# Nanobody mutations at a helical surface of a BRO family protein

The nanobody covers a mostly helical surface of a BRO family protein, with a few strand and loop residues also taking part. Aromatic and aliphatic side chains lie there among charged and polar ones.

Target sequence: MRLVENETFGTLEIDFYVDENRNIYVTIEQLAAGFGYKSRNSIDVMMNRQHYLRENKFSVPYSLSGTDGKQYETRLFNKRGIYEIGMLSRTKQGKTFRNWLYDYIEELEQENFEFRLQRALEKPERQDLTDIIQEKGLSPHYYKHYTDLLFKSVTGMNAKQLKDQRGEASTALDLLTAEEMEHYRQYERVAISLIDLQWPYEDVKTVLRKEVDANADNIG

Starting nanobody sequence: QVQLVESGGGSAQPGGSLRLSCAVSGSGLFPLIMGWFRQAPGKQRELVARIILGDIIINYADSVKGRFTISRDNGWNTVYLQSNSLKPEDSAVYYCNVLAFFGRNRELPEYWGQGTQVTVSS

Folding the sequences together gives this model.
């Protein structure tokens, strides 16, 4: 869990935290203040009446370091938890705060994704498919899966079929024409970028298949 | 919810230029693949240009190579077609086409604009 952003609602500062799955959270104290409660106690009472709000689907316990160096226990609410607290809250300030908070969380989610996509596209040191497969902890068998996908996207044939049809080179890459090699490198860069964003194989395949279908319809 | 709004069409003389724009809007939408298709009367719809993942892959139909340029804005919300050296054969309705995803849903639904007319005098 990391603090990634700070924003202001009126005079109230809201800190946003992110987990490993990129879920966004707000502390119980800041949530209570935003809804117009004097302390977190009003939300603690809600949780005592509605025990499901303690489930990981809605909130998680967390420890923060204070300015005095001591650890203070809090609770972080995700988007679903914030919605549930908003449904249970009847304060006048709560309606405005809930809408602002939801809009801002959606903005952060979109900006974080767009930023990561641009960063993945701009990484100068991510040079080949083997490196990204290893970095993301994928099975080494994915190298063959992705290279066969790339050959099939470019030629309609996987690496074995390409060798069977075009024969006697030291690697399947040596069997590509110059135009096919250029397309292979372009599709490879697309695949690497999507793997870096942790897209599963089937979704990467879908993107490449849509591109191949468009090229087949209009090249000729 | 999802809206594609084309603009910049109209009439041109042979050898002239037009710049088509397509503004893409929708909450939580990320346009991954953007492009332009065209359809002349009595003809099938054909690809003109496509741009994938910003500019990793850019494809043009042979009939427009060297004359048309596809591009996008830095926000990924607008795709452009700069159409130079226009010919009467370029006269058609031009459609914006987008494949996009929402959040973590990676089924790339396809969206089409309403179309904008380009007419090049004979």
């Amino acid at each position: 869990m990391r603090l990634v952003e700070n924003e202001t609602f009126g005079t109230l500062e809201i800190d946003f935290y992110v987990d490993e799955n990129r879920n966004i959270y707000v502390t119980i104290e800041q949530l209570a203040a935003g809804f117009g409660y004097k302390s977190r106690n009003s939300i603690d009472v809600m949780m005592n009446r509605q025990h499901y709000l303690r489930e990981n689907k809605f909130s998680v316990p967390y420890s923060l370091s204070g300015t005095d160096g001591k650890q203070y226990e809090t609770r972080l609410f995700n988007k679903r938890g914030i919605y549930e607290i908003g449904m249970l809250s009847r304060t006048k300030q709560g309606k405005t705060f809930r809408n602002w908070l939801y809009d801002y969380i959606e903005e952060l989610e979109q900006e974080n994704f767009e930023f990561r996509l641009q960063r993945a596209l701009e990484k100068p040191e991510r040079q080949d498919l083997t490196d990204i497969i290893q970095e993301k902890g994928l099975s080494p068998h994915y190298y063959k899966h992705y290279t066969d996908l790339l050959f099939k996207s470019v030629t309609g044939m996987n690496a074995k079929q390409l060798k069977d049809q075009r024969g006697e080179a030291s690697t399947a890459l040596d069997l590509l024409t110059a135009e096919e090699m250029e397309h292979y490198r372009q599709y490879e860069r697309v695949a690497i970028s999507l793997i870096d964003l942790q897209w599963p194989y089937e979704d990467v395949k879908t993107v490449l298949r849509k591109e191949v279908d468009a090229n087949a319809d209009n090249i000729g | 919810q999802v809206q594609l709004v084309e603009s910049g069409g109209g009439s041109a003389q042979p050898g002239g230029s037009l710049r088509l724009s397509c503004a893409v809007s929708g909450s939580g939408l990320f346009p991954l693949i953007m492009g332009w298709f065209r359809q002349a009367p009595g003809k099938q719809r054909e690809l003109v240009a496509r741009i994938i993942l910003g500019d990793i892959i850019i494809n043009y139909a042979d009939s427009v190579k060297g004359r048309f340029t596809i591009s996008r804005d830095n926000g990924w919300n607008t795709v452009y077609l700069q159409s130079n050296s226009l010919k009467p054969e370029d006269s058609a309705v031009y459609y914006c086409n987008v494949l996009a995803f929402f959040g973590r849903n990676r089924e790339l639904p396809e969206y089409w604009g309403q179309g904008t007319q380009v007419t090049v005098s004979s």

All structures and binding changes described here are computational predictions rather than experimental observations. Residues are numbered sequentially along each chain, not by an antibody scheme. Each variant is made from the best design so far and compared with it.

## 1. G103P

With G103P in CDR3, predicted binding is greatly improved. The starting nanobody has no reliable placement on the target, whereas this variant docks with P103 against target E109 and F113. Proline restricts the backbone and adds a nonpolar ring, so it may both steady the loop and supply a surface that glycine lacks. G103P is carried forward.

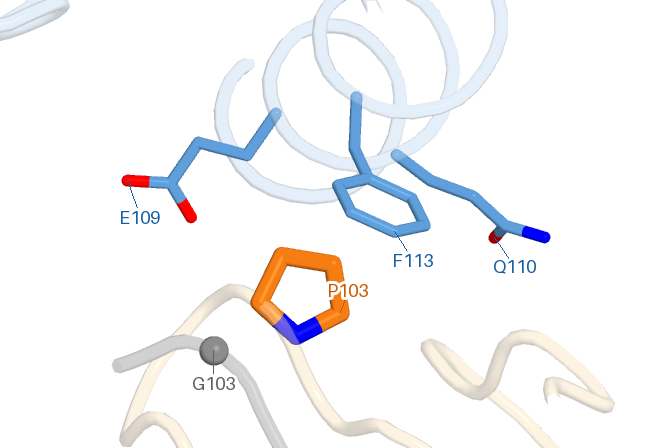
G103P with target E109, Q110 and F113, showing the old side chain in gray, the new one in orange and target residues in blue. The close-ups each come from a single predicted structure, whose polar contacts are dashed; some don't hold up in repeat predictions, and the text doesn't count them.

## 2. L32A+I52M

L32A+I52M ranks far lower and is dropped. In CDR1, L32 rests against target F113 and W199, while I52 in CDR2 only grazes target V190 and E211. After mutation, the nanobody cannot be placed with confidence. Shortening a leucine that meets two aromatic rings is a plausible cause, but this variant cannot separate the two mutations.

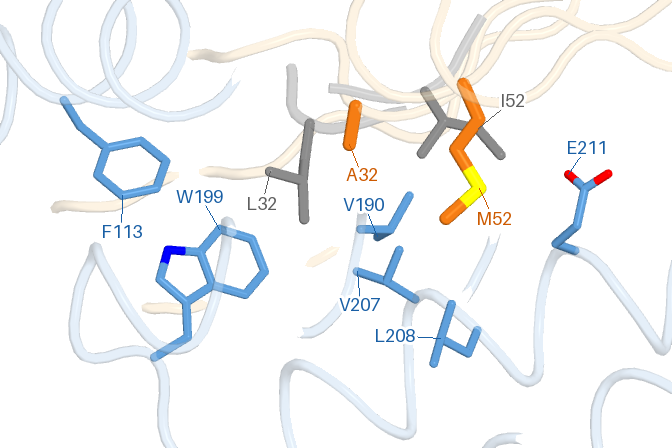
L32A+I52M with target F113, V190, W199, V207, L208 and E211.

## 3. R106P

R106P in CDR3 sharply reduces predicted binding, so arginine stays. R106 makes only glancing contact with target W199, P200 and D203, yet the proline variant has no dependable pose. Such light contacts hardly explain the loss. Proline may instead force a backbone shape that this part of the loop cannot accommodate.

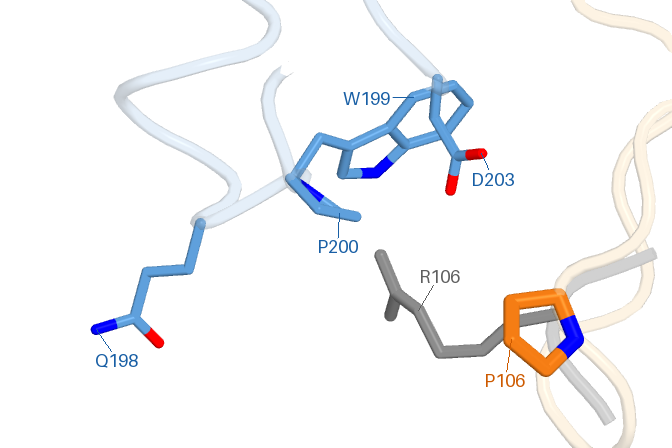
R106P beside target Q198, W199, P200 and D203.

## 4. F101L+L108H

The CDR3 pair F101L+L108H comes out far behind in the prediction and is discarded. F101 lies against target F113 and W199, and L108 against target W199, D203 and T206. No convincing docked arrangement remains after the change. Removing an aromatic ring and introducing a polar histidine could each disturb the packing around target W199.

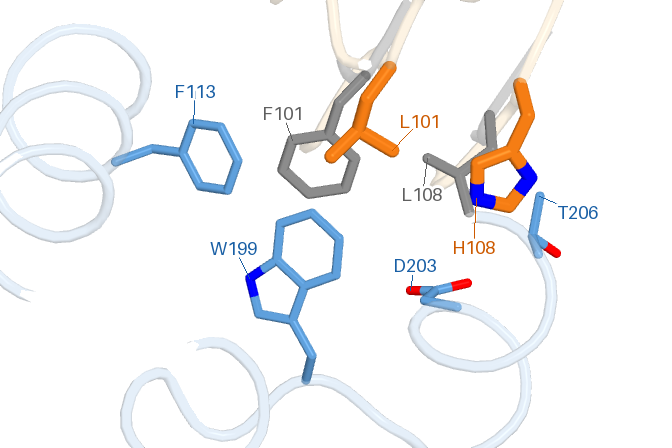
F101L+L108H with target F113, W199, D203 and T206.

## 5. E110D

E110D in CDR3 leaves predicted binding essentially unchanged. Binder E110 both lies against target K210 and forms a salt bridge with it. Aspartate, one carbon shorter, still touches the lysine but loses the bridge, which suggests that this charge pair adds little here. The best design so far keeps glutamate.

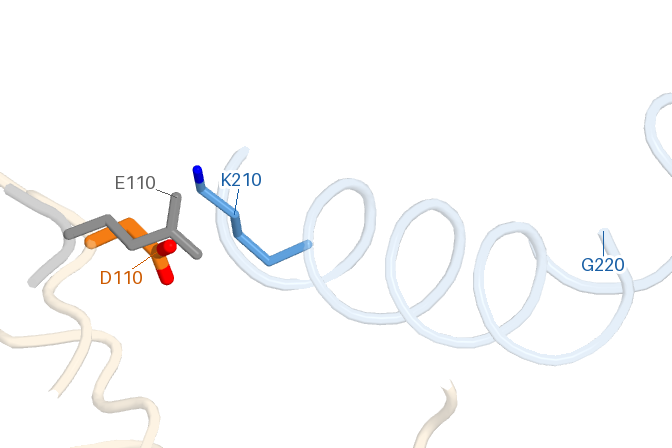
E110D with target K210 and G220.

## 6. F101W

F101W underperforms in silico and is not kept. Tryptophan meets the same target residues as phenylalanine, F113 and W199, so the contacts alone do not account for the result. Its larger, fused ring system may fit less comfortably against these two aromatics.

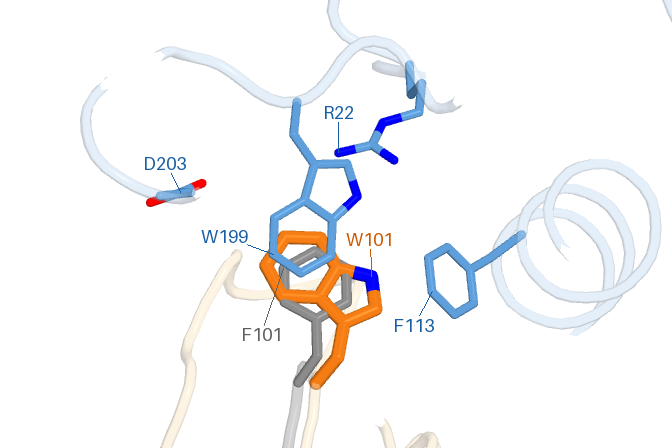
F101W with target R22, F113, W199 and D203.

## 7. F101Y

F101Y ranks higher and joins G103P in the best design so far. Tyrosine still sits against target F113 and W199, but the nanobody shifts. Binder I33 now reaches target V207, binder I56 reaches target V190, and binder N74 reaches target E20.

In exchange, binder L29 loses a backbone hydrogen bond to target Q110, binder L53 leaves target L194, and binder R104 loses its salt bridge to target E106. Tyrosine preserves the single ring and adds a hydroxyl with no evident hydrogen-bond partner on the target, so the benefit may come from how the whole interface settles.

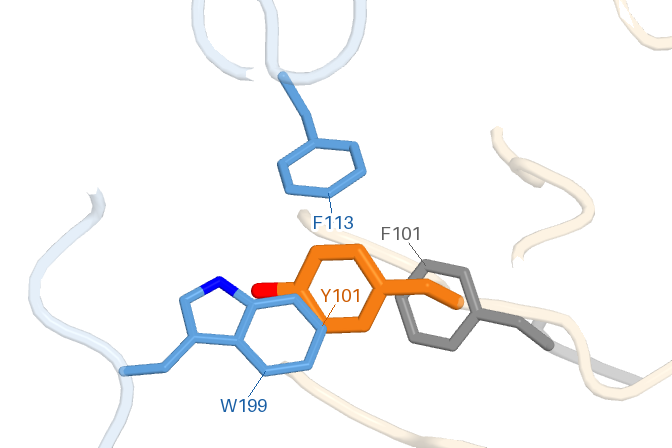
F101Y beside target F113 and W199.

## 8. L29I+I57V

Predicted binding is improved by L29I+I57V, and both mutations are carried forward. Position 29 in CDR1 has no persistent target contact with either side chain. In CDR2, the smaller V57 keeps target Q186 and Y187 but gives up V190. Elsewhere, binder I33 and E110 gain packing against target K210, and binder N59 gains a hydrogen bond to target Y187. Trimming position 57 might let its neighbors settle closer, although an indirect effect of L29I is also possible.

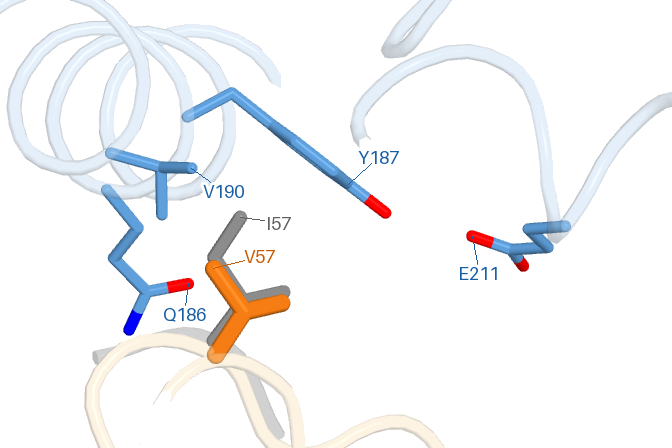
I57V with target Q186, Y187, V190 and E211.

## 9. I33V+N105T

I33V+N105T ranks about level with the best design so far and is not adopted. I33 in CDR1 contacts target V207 and K210, while valine merely brushes V207. A new contact between binder L99 and target T206 may offset that loss. Position 105 in CDR3 has no lasting target contact as either asparagine or threonine.

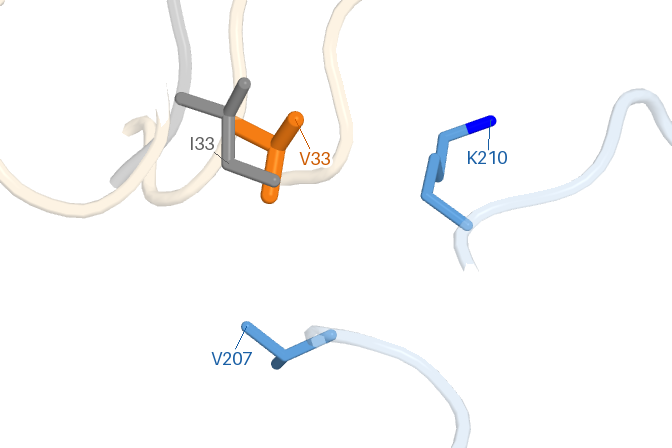
I33V with target V207 and K210.

## 10. L32G

L32G falls far behind in the prediction, and leucine is retained. Where L32 meets both target F113 and W199, glycine scarcely reaches F113, and the nanobody docks differently. Losing the nonpolar side chain probably removes an anchor, and glycine may loosen CDR1 as well. This fits the idea that L32A contributes to the result of variant 2.

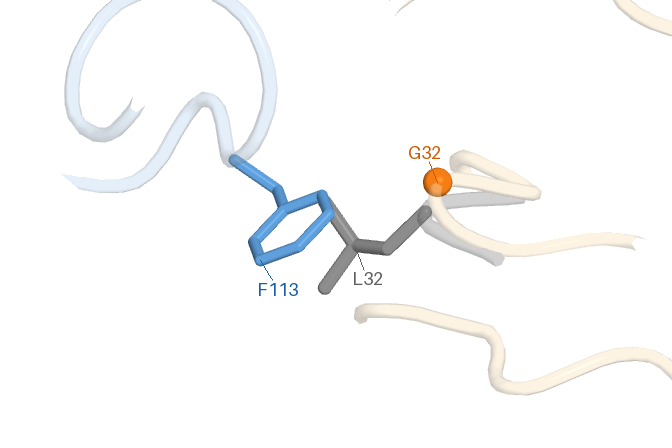
L32G near target F113, with the old binder laid onto the new pose.

## 11. I33V

With I33V alone, predicted binding is about unchanged. As in variant 9, valine loses target K210 and only skims V207, while binder L99 picks up target T206. The interface appears able to absorb the loss of one methyl group here, and the matching outcomes suggest that N105T has little effect. Isoleucine stays.

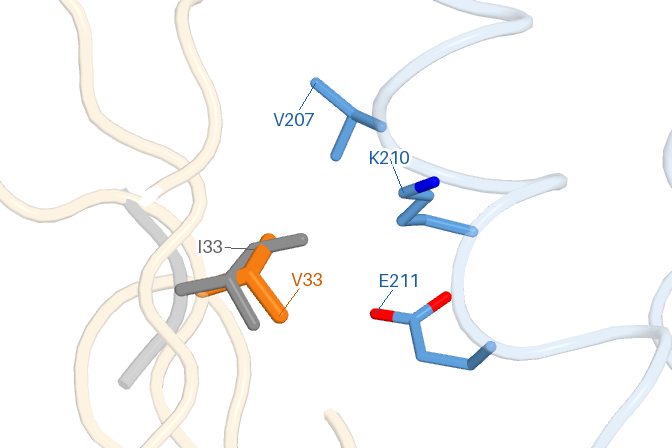
I33V with target V207, K210 and E211.

## 12. F102R

F102R in CDR3 performs about the same in silico and is not carried forward. Neither side chain holds a stable contact with the target, which may be why swapping an aromatic ring for a positive charge is tolerated. Binder I52 gains contact with target E211, without a clear predicted benefit.

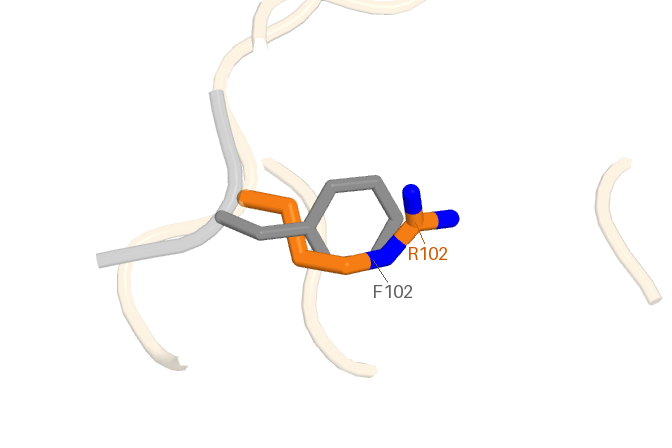
F102R, with no target residue close enough to be drawn.

## 13. A100V+E110D

For A100V+E110D, predicted binding is greatly reduced, and neither CDR3 mutation is kept. Position 100 has no consistent target contact before or after, while D110 loses the salt bridge and only grazes target K210. The nanobody shifts, pulling binder I33 off target V207 and K210 and binder I56 off target V190.

New contacts do not make up the difference: binder I29 forms a backbone hydrogen bond to target Q110, and target E211 gains a salt bridge from binder R50 and packing from binder I52. Because E110D alone is neutral in an earlier design, the branched V100 may be distorting the loop, but A100V is not tested alone.

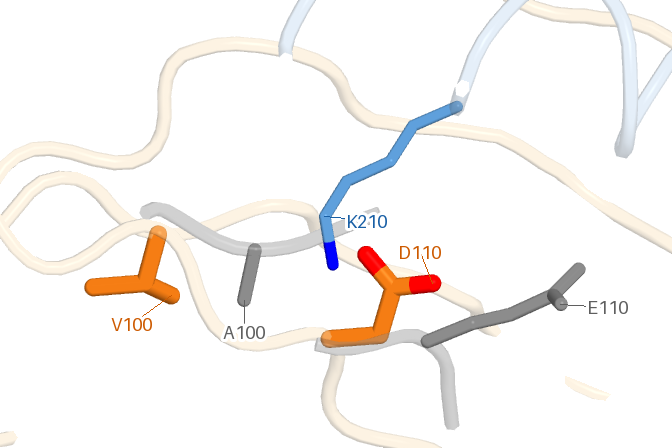
A100V+E110D with target K210.

## 14. L53Y

L53Y in CDR2 comes out roughly even in the prediction, so leucine remains. L53 contacts target L117 and V190. Tyrosine lies along target E114, L117, Q118 and L121 and hydrogen-bonds to E114 and Q118. However, the pose moves, separating binder L32 from target F113, binder I33 from target K210, and binder N77 from target R2. The local gains seem to be canceled by these losses.

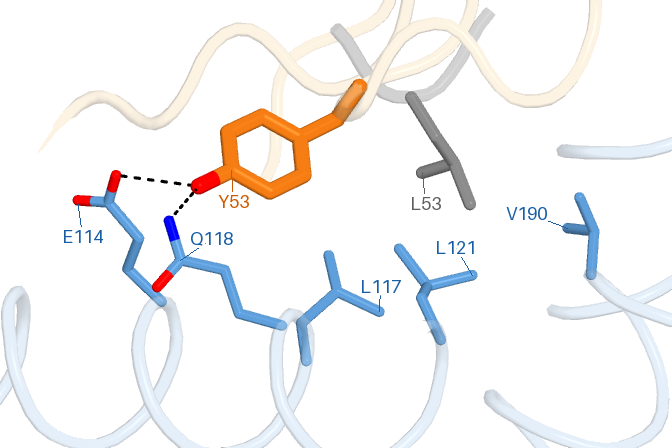
L53Y with target E114, L117, Q118, L121 and V190.

## 15. I33V+E110D

I33V+E110D leaves the ranking much the same and is not adopted. V33 loses target V207 but stays against K210, while D110 keeps the salt bridge to that lysine without glutamate's packing. Binder R50 gains a hydrogen bond to target Y187. Both shorter side chains retain their chemical character, which may be enough at these positions.

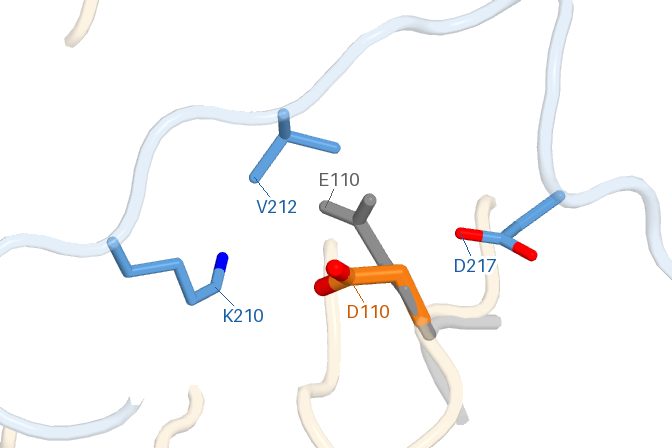
E110D with target K210, V212 and D217.

## The resulting design

The best design overall is variant 8, which carries L29I+I57V+F101Y+G103P. It ranks far higher than the starting nanobody, and its interface is predicted with moderate confidence.

Final nanobody sequence: QVQLVESGGGSAQPGGSLRLSCAVSGSGIFPLIMGWFRQAPGKQRELVARIILGDIVINYADSVKGRFTISRDNGWNTVYLQSNSLKPEDSAVYYCNVLAYFPRNRELPEYWGQGTQVTVSS

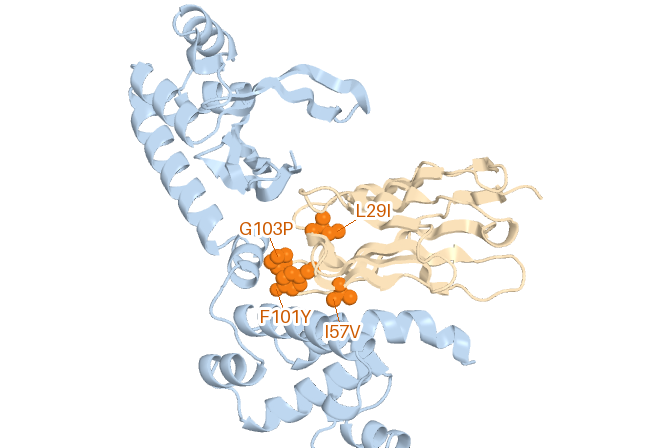
The whole final complex, with the target in pale blue, the binder in pale orange and the side chains that differ from the start as orange spheres.

## What this target wants from a binder

The predictions chiefly favor nonpolar packing around target F113 and W199. Binder L32 and Y101 meet both rings, binder P103 covers F113, and binder L108 covers W199. Leucine far outranks glycine at 32, as proline does at 103. At 101, tyrosine ranks above phenylalanine and tryptophan below it.

Around this patch, the modelled interface uses hydrophobic binder residues F30, L53, I56 and W76 across target L117, L121 and V190. Binder V57 and the polar N59 meet target Y187. Near target V207 and K210, the predictions accept isoleucine or valine at binder position 33 and either acidic residue at 110. Binder positions 102 and 105 tolerate the substitutions tried.

The predictions argue against stripping the side chain from binder position 32, placing proline at 106, or making the pairs F101L+L108H and A100V+E110D. They favor preserving the fit around the target's two aromatic rings, and they do not necessarily reward extra contacts at one position when others are lost.